Mutating a minibinder against an excisionase family protein

The surface in question is a mostly helical stretch, with both nonpolar and charged side chains, lying largely in the N-terminal part of an excisionase family DNA-binding protein from Coriobacteriales. All structures and binding effects here are predictions from computer-built interfaces, not measurements.

Target sequence: MTYQEEIRKEVVHMVPDELNSRALAFAVAAGLPPQMAYTVSQTAKYTGLNKQTLYREHDAGRLAFVMPNGNTKGYRIKVDEVDRWMKEN

Starting binder, a helical protein of 89 residues: SKEDEKDAKEALKEFKKVLKKSKLSMDALFDIAKKLMKKVAKKIVGRLEKKAKHMSKKEAMKELKKQRKQASELGKEFLQAMHEYQASQ

Folding the sequences together gives this model.
């Protein structure tokens, strides 16, 4: 196994995961600036779901919410969590 | 390196030219962004492969980690450019 081959394999890791996210694509298509996480209202807008559905999925433990540093107002949902949720549900 | 930074700037310019084309779907834009990022990554990694003949494995892997950070920053610039395009439509 060559050291050079290990270096060549790293090309895959240089493409940021953000470019592979369908949730982010939907958010940008809905007119939102590109972000790693969106408020529950913004997530409802770009997914086409009701906020009630998002809260219900959260309460059931199927959709994780986060609270940003600085104790900002309102829950956020990461785009990678929405992507995971869409694949599993 | 200065060559890596130049390649990143050129890729961003190329992507911005693509954004000026009409009627591109968000899926197509993300595909093009990934292809351009991969092209840049191949150039950066290819340059490191040549230099690695004169480096330890530890030094080469440290440089790869630095290059991953640069690629992440380029990805953020691609996403910002897509946002600015969406806002201009």
């Amino acid at each position: 196994m060559t050291y050079q081959e290990e270096i060549r394999k790293e090309v895959v890791h240089m493409v940021p995961d953000e470019l592979n996210s369908r949730a982010l694509a939907f958010a940008v298509a809905a007119g939102l600036p590109p972000q790693m996480a969106y408020t529950v209202s913004q997530t409802a807008k770009y997914t086409g779901l009701n906020k009630q559905t998002l809260y219900r999925e959260h309460d059931a433990g199927r959709l994780a919410f986060v609270m940003p540093n600085g104790n900002t107002k309102g829950y956020r949902i990461k785009v990678d969590e929405v992507d995971r949720w869409m694949k599993e549900n | 390196s200065k060559e890596d930074e130049k390649d990143a700037k050129e890729a961003l310019k190329e992507f911005k030219k693509v954004l000026k084309k009409s009627k591109l779907s968000m899926d197509a834009l993300f595909d093009i962004a990934k292809k351009l990022m991969k092209k840049v990554a191949k150039k950066i990694v290819g340059r490191l492969e040549k230099k690695a003949k004169h480096m330890s494995k530890k030094e080469a892997m440290k440089e790869l980690k630095k290059q991953r950070k640069q690629a992440s920053e380029l990805g953020k610039e691609f996403l910002q450019a897509m946002h600015e395009y969406q806002a201009s439509q």

Each design mutates the template, the best binder so far. The first template is the starting binder, which cannot be reliably placed on the target. Residues belong to the binder unless marked as the target's.

1. Does K38N+L64S make this a weaker binder of the target? Result: Yes, it is predicted to be weaker. Helix 2 loses a charge and helix 3 a nonpolar side chain, but neither binder has a dependable placement, so contacts cannot explain the difference.

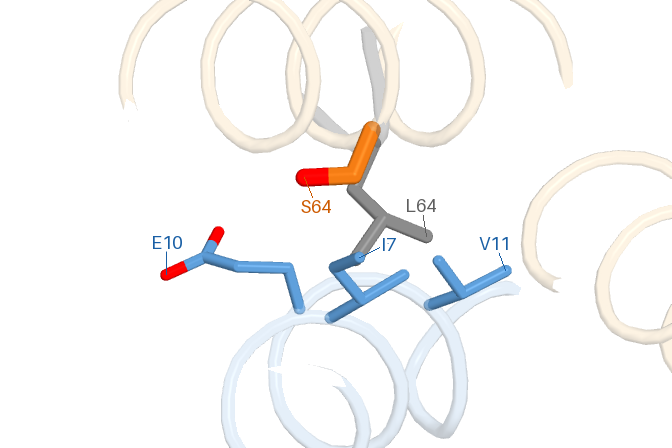
L64S near target I7, E10 and V11, with the old binder overlaid on the new pose (old side chain gray, new one orange, target residues blue). Each close-up shows one of several predicted models, with close polar atoms joined by dashes; only those that persist from model to model count as bonds in the text.

2. Does D27N+M37H+H83R+Q86R tend to improve or spoil binding? Result: It greatly improves predicted binding and becomes the template. A defined interface appears. On helix 2, N27 hydrogen-bonds to target R22 and meets target F26, while H37 rests against target V15, P16 and L19. On helix 3, R83 meets target A29, and R86 lies against target A30 and hydrogen-bonds to the backbone of target K45. No single mutation can take the credit.

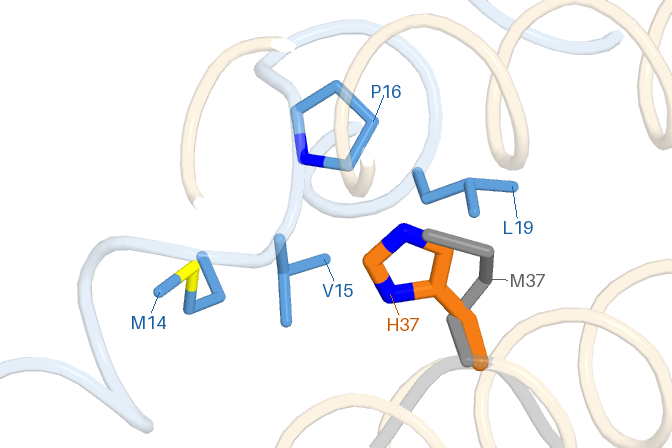
M37H beside target M14, V15, P16 and L19, with the old binder overlaid on the new pose.

3. Is F30L+A41V+K53Y+Q67L at least as good as the template? Result: No, it is predicted to fall far short, with no reliable placement. In the template, F30 covers target L19, S21, R22 and A25, and A41 sits against target M14. Leucine may fit the first site poorly, or valine may crowd the second.

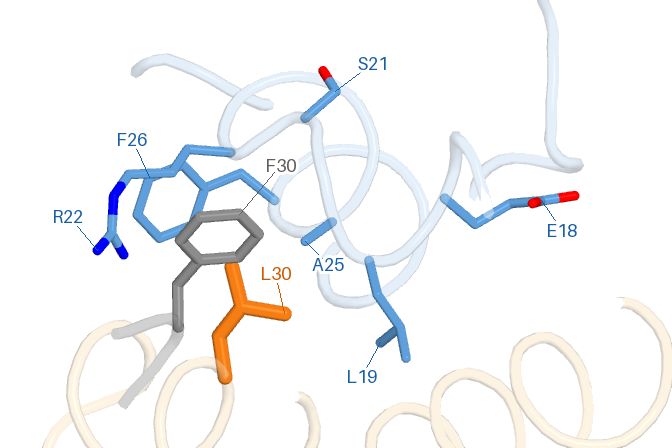
F30L among target L19, S21, R22 and A25.

4. Is S56F+R68W+G75V+L79W a gain-of-affinity change? Result: No, predicted affinity drops sharply, and the binding geometry becomes uncertain. Tryptophan cannot replace the salt bridge from R68 to target E10, and the bulkier residues at 75 and 79 may crowd target L19.

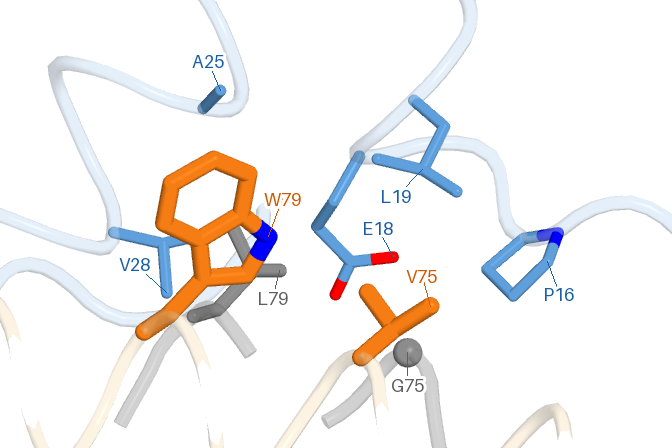
L79W and G75V near target P16, E18, L19 and A25.

5. Does F30M+K34L undermine what the template already does well? Result: Yes, severely in the prediction, which yields no clear interface. Both positions lie on helix 2 near target L19. Losing the ring of F30 may matter, as may putting leucine where K34 grazes the polar target N20.

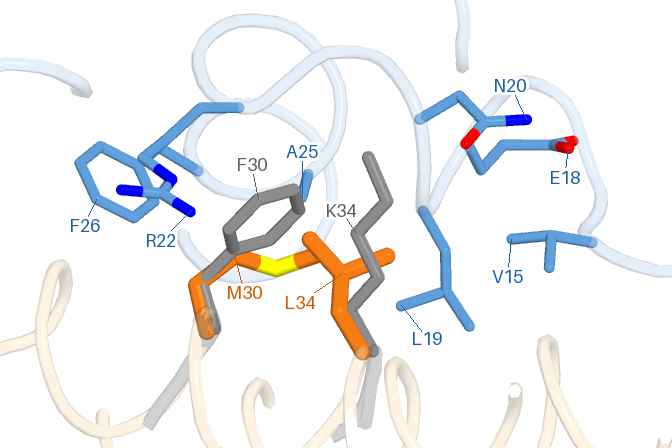
F30M and K34L near target L19, N20, R22 and A25.

6. In what direction, if any, would F30Y+A71L+L79R+R83Q move binding? Result: Steeply downward, as modelled, leaving no trustworthy placement. L79 normally lies against target E18, L19 and A25, and a long charged side chain may suit that partly nonpolar patch badly. The other mutations could also contribute.

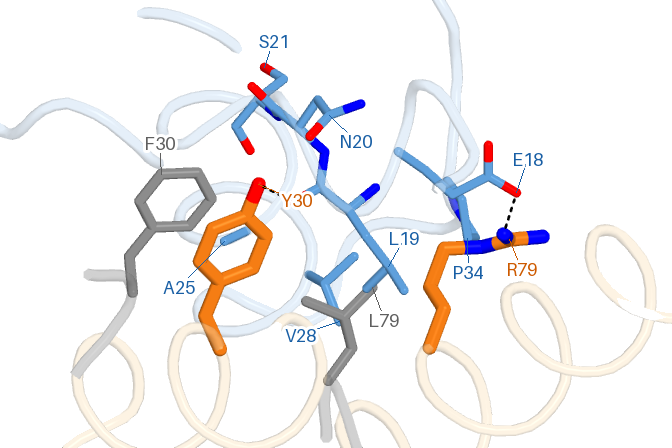
F30Y and L79R near target E18, L19, S21 and A25.

7. Does E49P+M61D+Q67F+R68H weaken the binder? Result: Yes, it is predicted to be much weaker, with its position unresolved. The mutations remove the side chains that form salt bridges from E49 to target R8 and from R68 to target E10. Proline may also distort helix 2.

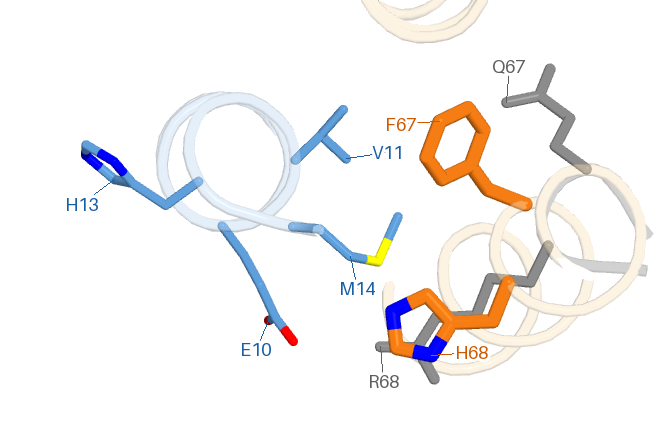
R68H and Q67F beside target E10, V11, H13 and M14.

8. Is M26A+L48Y+K53E+M82Q likely to improve binding or spoil it? Result: It badly spoils predicted binding, and no credible complex emerges. In the template, M26 meets target F26 and L48 meets target I7. Shrinking one and enlarging the other could upset nonpolar contacts toward both ends of helix 2.

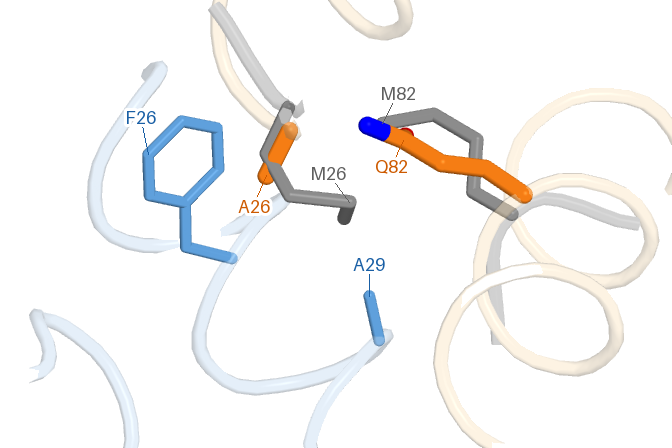
M26A and M82Q near target F26 and A29, with the variant overlaid on the template's pose.

9. Does D31E+S56F+A71I+R83H clear the bar set by the template? Result: No, it is predicted to miss by a wide margin and cannot be placed with confidence. D31 forms a salt bridge with target R22, and glutamate keeps the charge but alters the reach. Histidine may also fail to reach target A29 as R83 does.

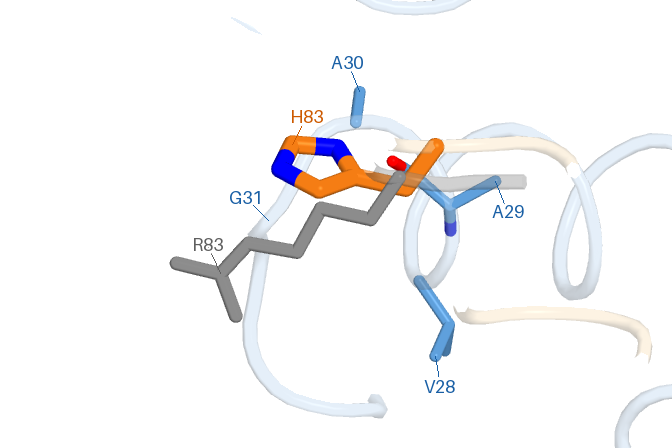
R83H beside target V28, A29, A30 and G31.

10. Does F30Q+I44M+A71L+S72N bring a gain in affinity? Result: Yes, predicted affinity improves, and this becomes the template. Q30 still lies against target R22 and A25, but its amide does what phenylalanine's ring cannot, hydrogen-bonding to target R22 and the backbone of target L19, N20 and S21. Nearby, K34 gains hydrogen bonds to target N20. L71 meets target M14 as alanine did, N72 brushes target M14 and P16, and M44 makes no lasting contact. The polar network is a plausible cause, though it is not tested alone.

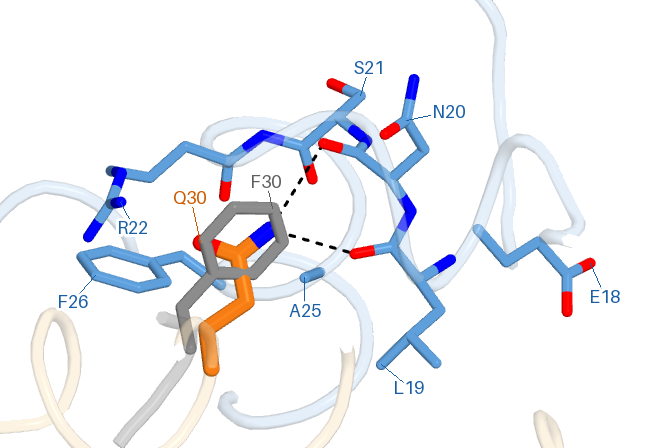
F30Q among target L19, N20, S21, R22 and A25.

11. Does N27D+M55W+K57Y+R86V undercut the template's strengths? Result: Yes, modelled binding suffers greatly and the placement becomes unreliable. Tyrosine cannot keep the salt bridge from K57 to target E6, and valine has no side-chain donor for the backbone of target K45. Aspartate may also disturb the hydrogen bonding of N27 with target R22, despite its complementary charge.

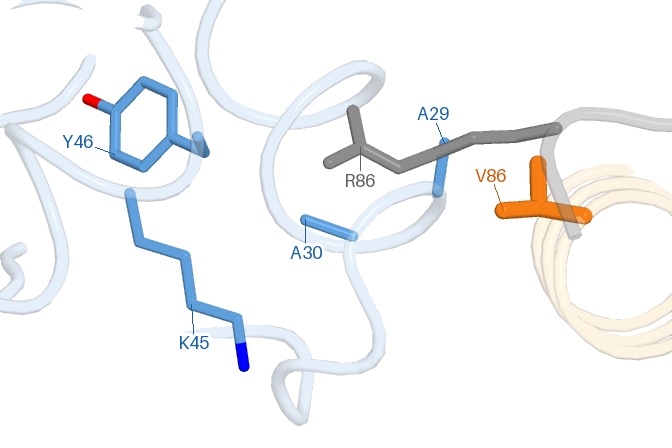
R86V near target A29, A30, K45 and Y46.

12. Which way, if any, would N27Y+K34W+E49L+L79N move binding? Result: Far downward in the prediction, with no settled interface. Polar partners of target R22, N20 and R8 become aromatic or aliphatic, while L79, which touches target L19, A25 and V28, becomes polar. Each swap plausibly mismatches its surroundings.

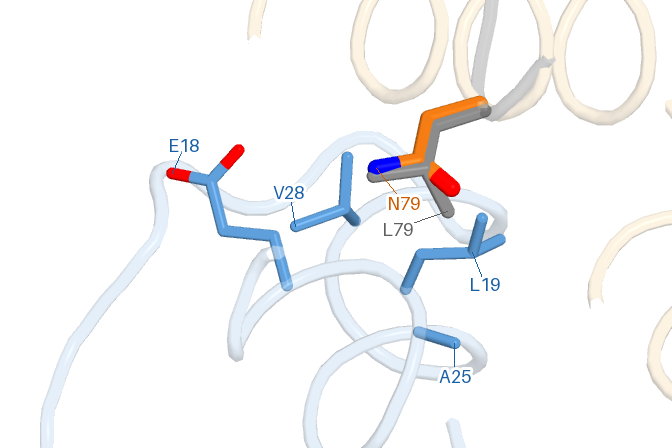
L79N near target E18, L19, A25 and V28, with the variant overlaid on the template's pose.

13. Does A41D+L64V make for a weaker binder? Result: Yes, a far weaker one is predicted, with no convincing fit. A41 and L64 both touch target M14, from different helices. A carboxylate beside that methionine is probably costly, and the shorter valine may leave a gap.

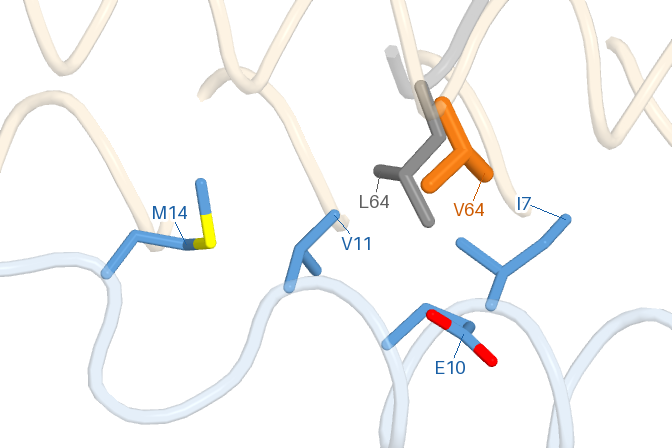
L64V beside target I7, E10, V11 and M14.

14. Would A33M+F78M tend to help or harm binding? Result: It is predicted to do great harm, leaving the complex ill defined. In the template, F78 rests on target L19 and A33 just reaches it. Two flexible methionines may disturb the fit around that leucine or between the binder's own helices.

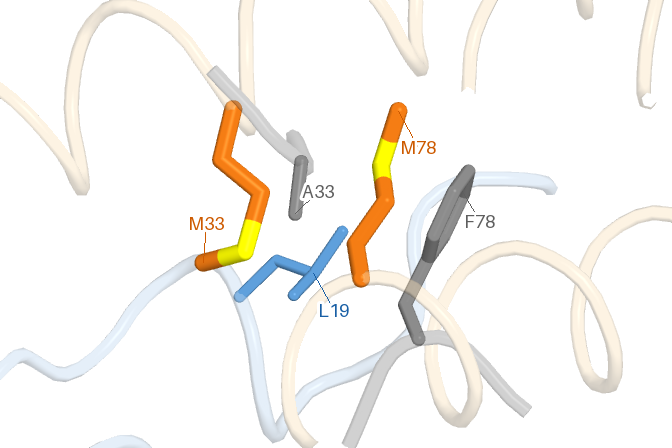
A33M and F78M around target L19.

15. Does E49K+R68Y+L79M+R83K at least match the template? Result: No, computed binding falls far below it, and no dependable arrangement is found. E49K puts a positive charge opposite target R8, and R68Y removes the charge that pairs with target E10. Lost charge complementarity is a likely contributor.

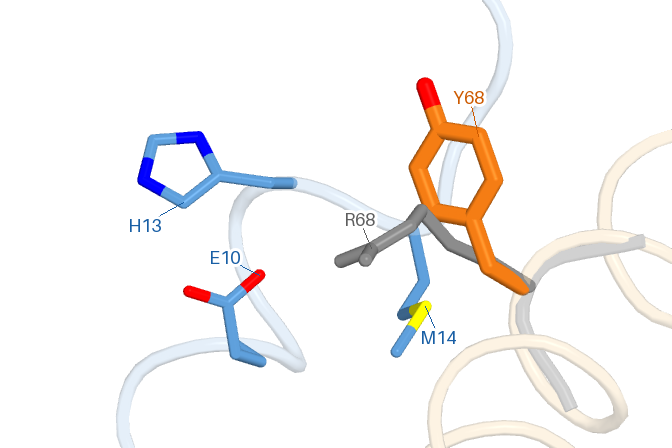
R68Y near target E10, H13 and M14, with the variant overlaid on the template's pose.

16. Is H54Y+G75A a gain-of-affinity pair? Result: Yes, predicted affinity rises, and this becomes the template. Where glycine only skims target P16 and L19, alanine's methyl group settles against both, and it may also steady helix 3. Position 54 has no persistent target contact before or after, so G75A is the likelier cause, though it is not isolated. The gain comes despite the loss of contacts from H37 to target P16 and from F78 to target L19, and of a hydrogen bond from K34 to target N20.

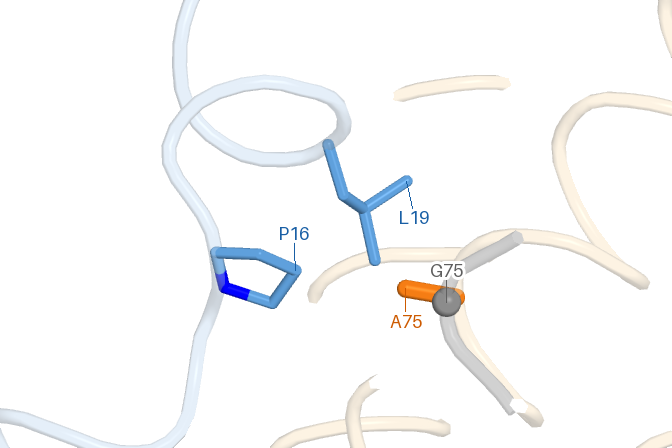
G75A beside target P16 and L19.

17. Does N27I+K53E+R83Q+R86L undermine the template? Result: Yes, predicted binding is far poorer and the binder's position is in doubt. Nonpolar side chains replace N27 beside target R22 and R86 beside the backbone of target K45, probably a poor match for those polar groups. Glutamine may also lose the contact of R83 with target A29 and G31.

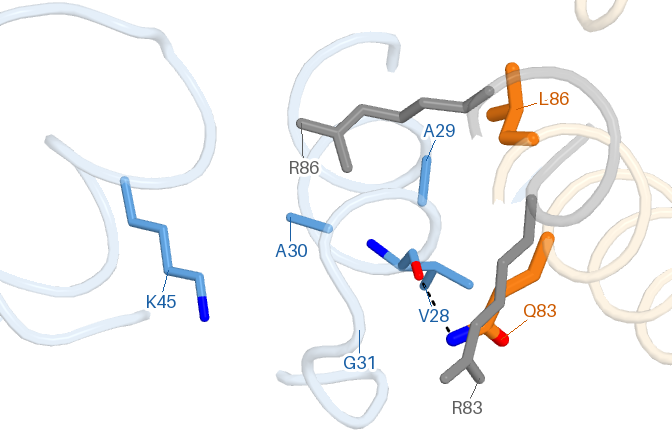
R83Q and R86L near target A29, A30, G31 and K45.

18. In what direction, if any, would A60V+Q67I shift binding? Result: Neither way; predicted binding stays about level, and the template is kept. On helix 3, V60 retains target Y3 and adds target I7, while I67 gains a contact with target M14. However, L48 loses target I7, A52 loses target Y3, and K57 loses its salt bridge to target E6, so gains and losses may cancel.

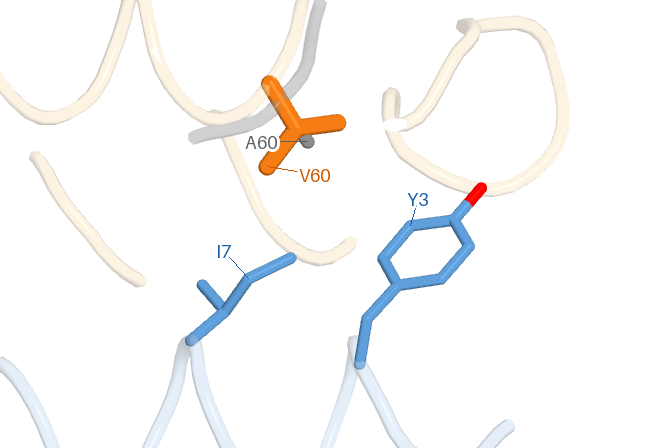
A60V beside target Y3 and I7.

The best binder overall is design 16, predicted to bind far better than the start and with a confidently modelled interface. It carries D27N+F30Q+M37H+I44M+H54Y+A71L+S72N+G75A+H83R+Q86R.

Final sequence: SKEDEKDAKEALKEFKKVLKKSKLSMNALQDIAKKLHKKVAKKMVGRLEKKAKYMSKKEAMKELKKQRKQLNELAKEFLQAMREYRASQ

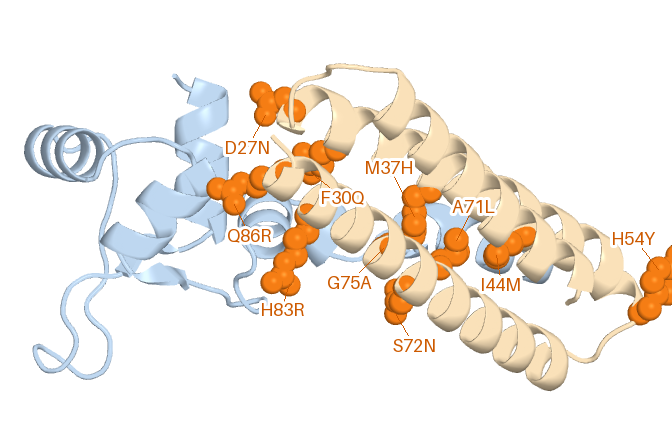
The whole final complex, with the target pale blue, the binder pale orange and side chains that differ from the start shown as orange spheres.

The predictions favor two helices that fit closely along the target's nonpolar patches. V45, L48, A52 and A60 cover the patch formed by target Y3, I7 and V11. Small A41 and the leucines at 64 and 71 surround target M14. H37, A75 and L79 gather around target L19, and M26 meets target F26.

Around these, the predictions favor matched polar partners: Q30 and K34 for the backbone around target N20, N27 and D31 for target R22, E49 for target R8, K57 for target E6 and R68 for target E10. Long arginines at 83 and 86 reach target A29 to G31, and R86 also reaches the backbone of target K45.

They disfavor designs that remove or reverse those charges, put polar residues at 41, 64 or 79, or add much bulk near target L19. Because the mutations always come in groups, each of these position-by-position preferences remains an inference.